# Substitutions in a helical minibinder against a Sel1 repeat family protein

The starting design is a 66-residue, three-helix minibinder that lies across the helices and loops of a Sel1 repeat family protein.

Target: MSKFGILTKYIPMIQTDSFGEWVIDKENDGTPEHPIQMPFVRYSEMVSNFIDDVYTFEESNKDMELTRYGDILKENGLEWGTDSMKDADVSSLNAQCVLALLMGAVRAERFCDGVLLDFFKSGYILKWLERLQNIE

Starting design: MTDEEILELAKKLALKKRNFLYESFYILGVPDAGSATSKFFNSIAPEYEIVDKYLGDDPRFLSYFR

Predicted structure:
Amino acid sequence: MSKFGILTKYIPMIQTDSFGEWVIDKENDGTPEHPIQMPFVRYSEMVSNFIDDVYTFEESNKDMELTRYGDILKENGLEWGTDSMKDADVSSLNAQCVLALLMGAVRAERFCDGVLLDFFKSGYILKWLERLQNIE
Amino acid sequence: MTDEEILELAKKLALKKRNFLYESFYILGVPDAGSATSKFFNSIAPEYEIVDKYLGDDPRFLSYFR
Repeated sequence: MSKFGILTKYIPMIQTDSFGEWVIDKENDGTPEHPIQMPFVRYSEMVSNFIDDVYTFEESNKDMELTRYGDILKENGLEWGTDSMKDADVSSLNAQCVLALLMGAVRAERFCDGVLLDFFKSGYILKWLERLQNIE
Repeated sequence: MTDEEILELAKKLALKKRNFLYESFYILGVPDAGSATSKFFNSIAPEYEIVDKYLGDDPRFLSYFR
């Protein structure tokens, strides 16, 4: 079993499966009958499992210090933010930094609905996983 | 920063998120929700990083973003 197999196993699934969809109740207008409900993303089972496995990998590999993903990104000339993370030239990044990109994307979703969906749909999660697989 | 100052920043950021979602989806009806959300996150990521570093998965912090 490869060291990163818990994550890289998603490479073929990402190429064939859907990721999720926004849930927006357009009948919500703020009246008592139709109170405003904030939009959210309903993620597929595959993405939900991926999120769980990123946290499982972090817990099982504390020596990689992935709770410090923001600092790891900065140490590699990047920043936690969609522009920097999307512009990253992954061919020069080590495994720790690529894992920090994955963790950073997962953490961003805890604060801002739909950011992770965008990373999936734009092909960046796949790109980062393919780099991680090639490092091995 | 004190715990109180960090928690107040978290509340401010949560309100910005709620206002962004309301304006984007109910007022303006943005055609590309993914692009809009990514730009919003990128604009506030430095402040989110501060809050995430000190609070992490603290329930008080996360409850403000729902």

Binder helix 1 rests against target W22 and the loop from I36 to P39. Helix 2 covers a largely hydrophobic patch around target W80, C112 and V115, and helix 3 meets target F111. Nearby, binder D52 and D57 pair with target arginines.

All structures and outcomes here are computed predictions, and real binding may differ. Each trial is compared with the reference, the best design up to that point.

## Trial 1: L21K, N42S and D57P

Binder L21 packs against target W22 and M38, binder N42 hydrogen-bonds to target T82 and D83, and binder D57 pairs with target R107 and R110. With all three replaced, predicted affinity is far lower. The variant cannot be placed reliably. Charging a hydrophobic contact, shortening a hydrogen-bonding side chain and removing salt bridges could each contribute.

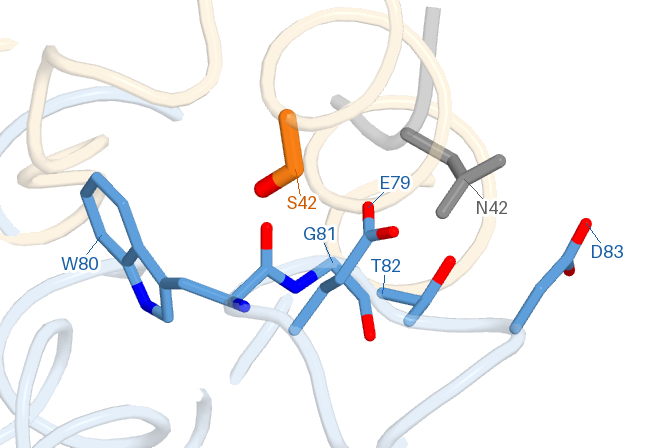
N42S, overlaid on the reference pose, with the old side chain gray, the new one orange and target residues E79 to D83 blue. Each close-up shows one of several predicted models, with close polar atoms joined by dashes; the text follows the consensus of the predictions, so the two can differ.

## Trial 2: F41Y, N42S and A45L

Binder F41 sits among target W80, G81, A108, C112 and V115. Binder N42 holds the target's T82–D83 backbone, while A45 grazes target W80. Predicted affinity is much lower, again without a dependable pose. N42S is common to both trials, but neither isolates it.

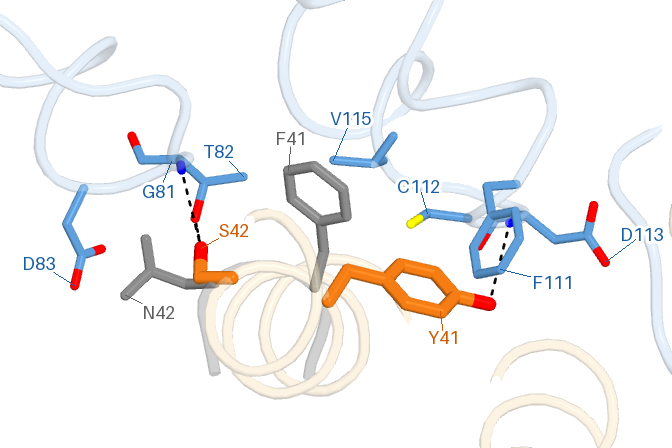
F41Y and N42S near target T82, D83, C112 and V115.

## Trial 3: F41Y

Here the only change is a hydroxyl on binder F41, between target W80 and V115. Predicted affinity is about the same, and the reference stays. The tyrosine keeps target A108, C112 and V115 but trades W80 and G81 for F111, suggesting that this interface can adjust to the hydroxyl.

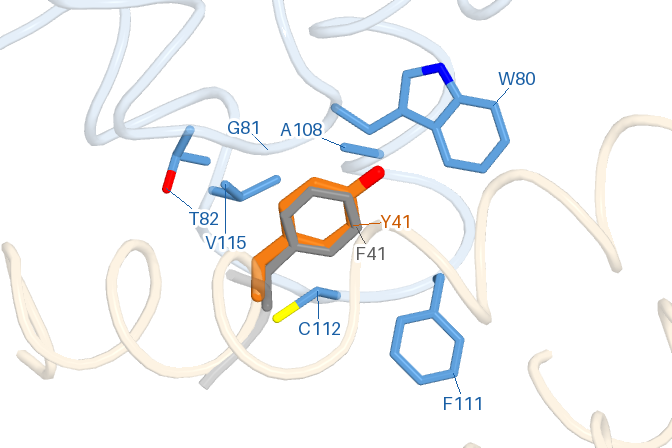
F41Y among target W80, A108, F111, C112 and V115.

## Trial 4: N42D

Binder N42 hydrogen-bonds to the backbone of target T82 and D83 and to the D83 side chain. Aspartate gives higher predicted affinity and is carried forward. It keeps the backbone bonds, adds one to the target T82 side chain and packs against G81 and T82. A carboxylate is a good acceptor for backbone amides and hydroxyls, which probably outweighs repulsion from target D83.

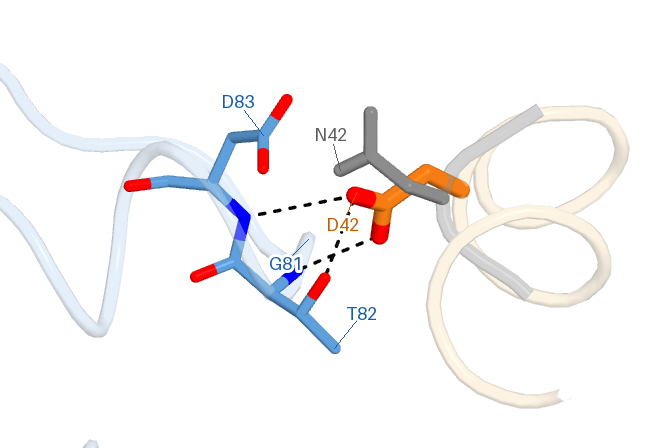
N42D beside target G81, T82 and D83.

## Trial 5: F41I

In the new reference, binder F41 touches target W80, A108, C112 and V115. Predicted affinity is lower with isoleucine. Contact with target A108 disappears, so the shorter, branched side chain probably fills the pocket less well.

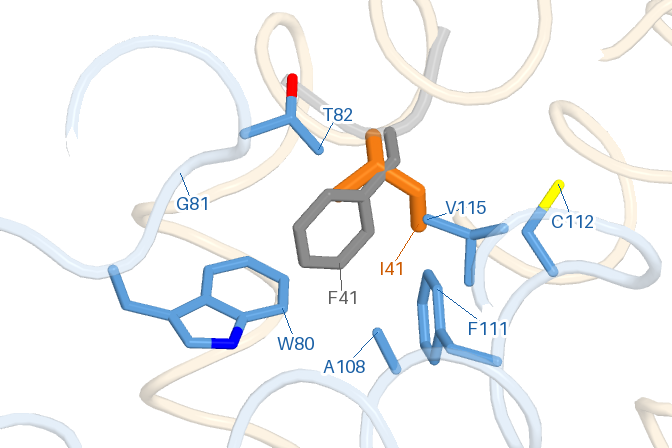
F41I with target W80, A108, C112 and V115.

## Trial 6: T37W, S38Y and F65M

Binder T37 lies against target G114 and V115, S38 touches target T82 and hydrogen-bonds to D118, and binder F65 meets target F111. Together these substitutions leave predicted affinity far lower. Yet all find partners on the target: tryptophan reaches W22, C112 and D113, tyrosine contacts G114, V115 and D118, and methionine keeps F111. The lost D118 hydrogen bond and reshuffled helix 1 packing may matter, but the contacts single out no cause.

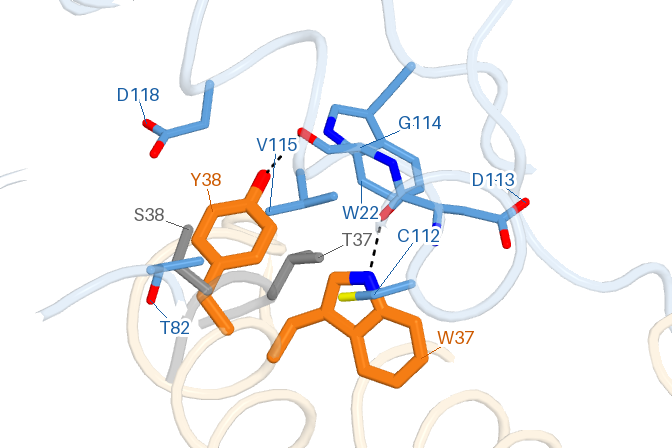
S38Y and T37W near target W22, C112, G114, V115 and D118.

## Trial 7: D57Q

Binder D57, in a loop, forms salt bridges with target R107 and R110. Glutamine leaves predicted affinity essentially unchanged and is not kept. It makes no lasting target contact, so these bridges seem to contribute little, perhaps because water competes for the charges.

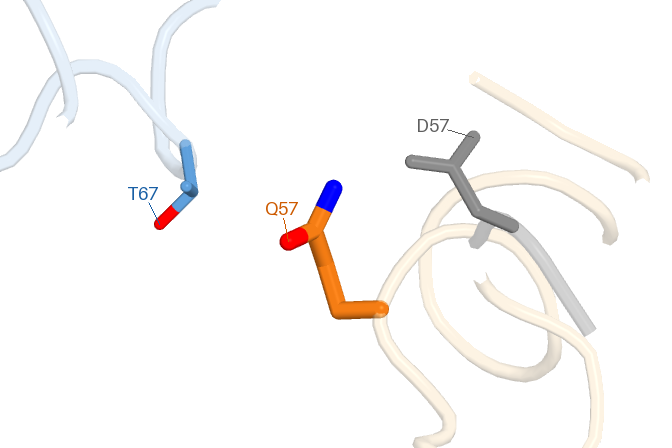
D57Q with target T67, the reference binder overlaid on the variant's pose.

## Trial 8: Y26Q

Binder Y26 rests on target I24 and P39 and hydrogen-bonds to the target backbone at D25 and Q37. The substitution lowers predicted affinity. Glutamine retains the Q37 bond and touches target N28 but loses the other contacts, suggesting that the ring's breadth and reach are useful here.

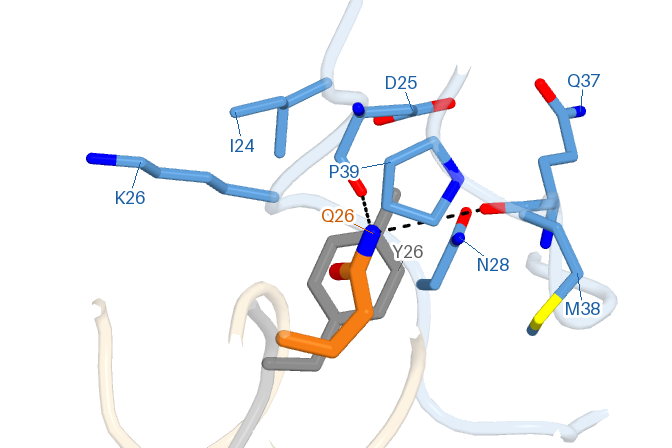
Y26Q among target I24, D25, N28, Q37 and P39.

## Trial 9: F65L

On helix 3, binder F65 leans against target F111. Predicted affinity is higher with leucine, which joins D42 in the reference. Leucine keeps that contact, and binder L13 and K17 now reach F111 too. The smaller side chain may let helix 1 settle closer to this ring.

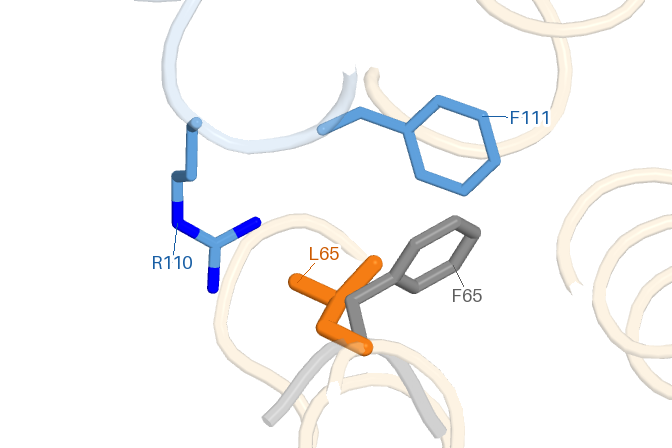
F65L beside target R110 and F111.

## Trial 10: F41Y

Tyrosine returns in a binder carrying D42 and L65, where F41 contacts target W80, T82, A108, C112 and V115. This time predicted affinity is lower. The tyrosine hydrogen-bonds to W80 but loses T82, while binder D32 loses target W22 and K121, and binder T37 its bond to target D113. The cost of accommodating the hydroxyl apparently depends on the surrounding sequence.

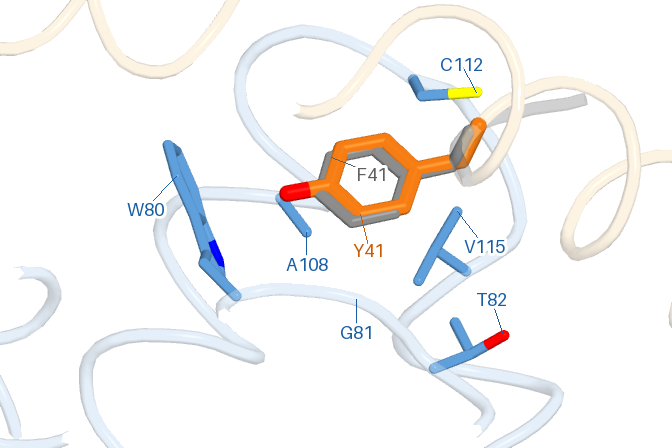
F41Y with target W80, T82, A108, C112 and V115.

## Trial 11: D42T, I44Y and E49V

Binder D42 grips the target's G81–D83 stretch, I44 touches target F111, and binder E49 pairs with target K74 while lying against W80. Replacing the three makes predicted affinity far lower. No trustworthy pose emerges, so the loss of either carboxylate cannot be separated from the added bulk of tyrosine.

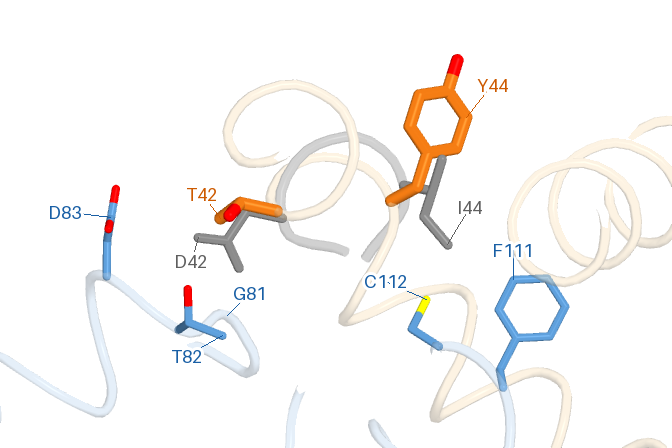
D42T and I44Y, overlaid on the reference pose, near target T82, D83, F111 and C112.

## Trial 12: F25L, Y48L and F61V

Binder F25 covers target W22, I24 and P39. Binder Y48 touches target W80 and F111 and bonds to the R107 backbone, and binder F61 also meets F111. Predicted affinity comes out higher, and all three substitutions are kept.

Binder L25 retains target W22 and P39, L48 retains target W80 and F111, and V61 only brushes F111. Binder Y22 gains target M38, and Y26 gains target K26. Smaller side chains may let the helices seat better, though no single substitution can take the credit.

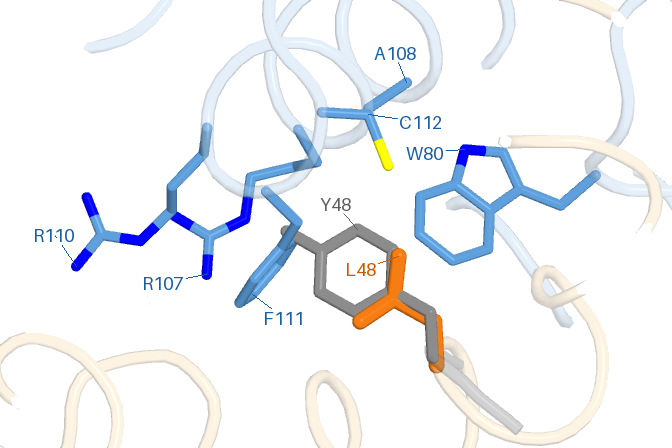
Y48L among target W80, R107 and F111.

## Trial 13: L62Q

Binder L62 lies along target R110. Predicted affinity hardly moves with glutamine, so leucine stays. The new side chain only skims the arginine, suggesting that this packing is dispensable.

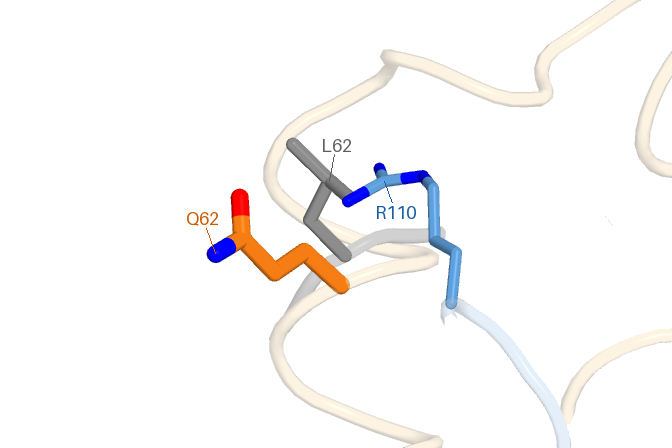
L62Q beside target R110.

## Trial 14: G56S

The backbone of binder G56 hydrogen-bonds to target R110. With serine, predicted affinity is much lower. That bond disappears, along with the salt bridges from binder D57 to target R107 and R110 and from binder K17 to target D113. Since D57 was replaceable earlier, the likelier cause is disruption of a loop conformation that glycine permits.

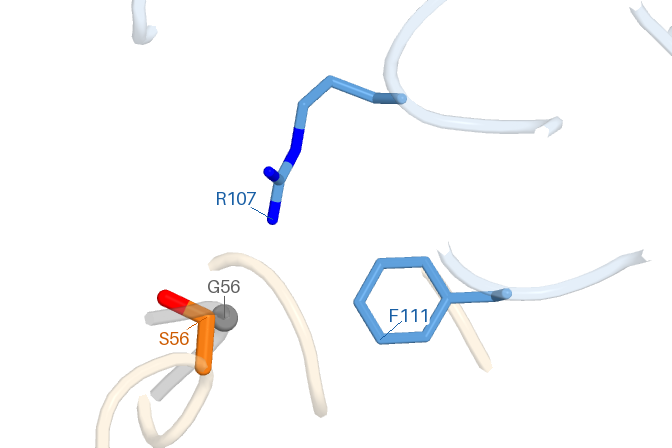
G56S near target R107 and F111.

## Trial 15: L65F

Binder L65, in contact with target F111, reverts to phenylalanine. Predicted affinity is higher, and this variant becomes the reference. The F111 contact persists and binder K17 loses its bond to that residue's backbone, so the contacts do not explain the gain. Possibly the smaller binder residues at 48 and 61 now leave room for a ring that was crowded before trial 9.

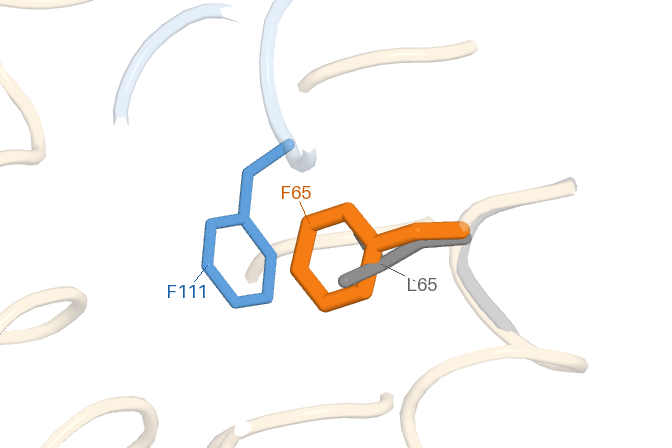
L65F against target F111.

## Trial 16: K53D

Binder K53 forms a salt bridge with target D71. Reversing its charge leaves predicted affinity about level, and lysine is retained. Aspartate has no stable target partner, which suggests that the pair is peripheral.

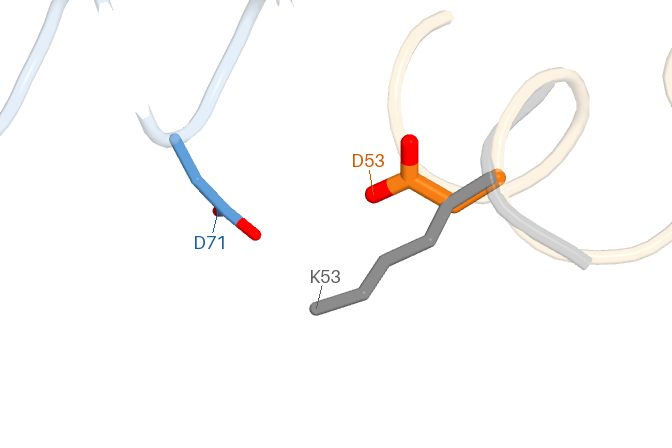
K53D with target D71.

## The resulting design

The best design is the trial 15 variant, which differs from the start by F25L, N42D, Y48L and F61V and has far higher predicted affinity.

Final design: MTDEEILELAKKLALKKRNFLYESLYILGVPDAGSATSKFFDSIAPELEIVDKYLGDDPRVLSYFR

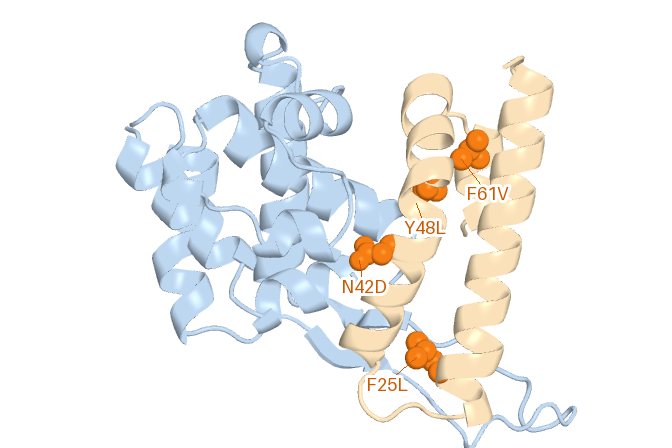
The final complex, with the target pale blue, the binder pale orange and side chains that differ from the start as orange spheres.

## What this target wants

The predictions favor a hydrophobic center with well-placed hydrogen bonds around it. On the binder, that means phenylalanine at 41 for the target's W80–A108–V115 pocket, aspartate at 42 for target T82 and D83, tyrosine at 26 near target P39, and glycine at 56 in the loop. Around target F111, side-chain sizes appear coupled: binder position 65 prefers leucine alongside F25, Y48 and F61, but phenylalanine alongside L25, L48 and V61.

The salt bridges at binder 53 and 57 and the packing at 62 each matter little to predicted affinity. The predictions disfavor isoleucine at 41, glutamine at 26 and serine at 56, and tyrosine at 41 is neutral at best. Bulky aromatics at 37 and 38, and serine or threonine at 42, also merit caution, although they appear only in combinations.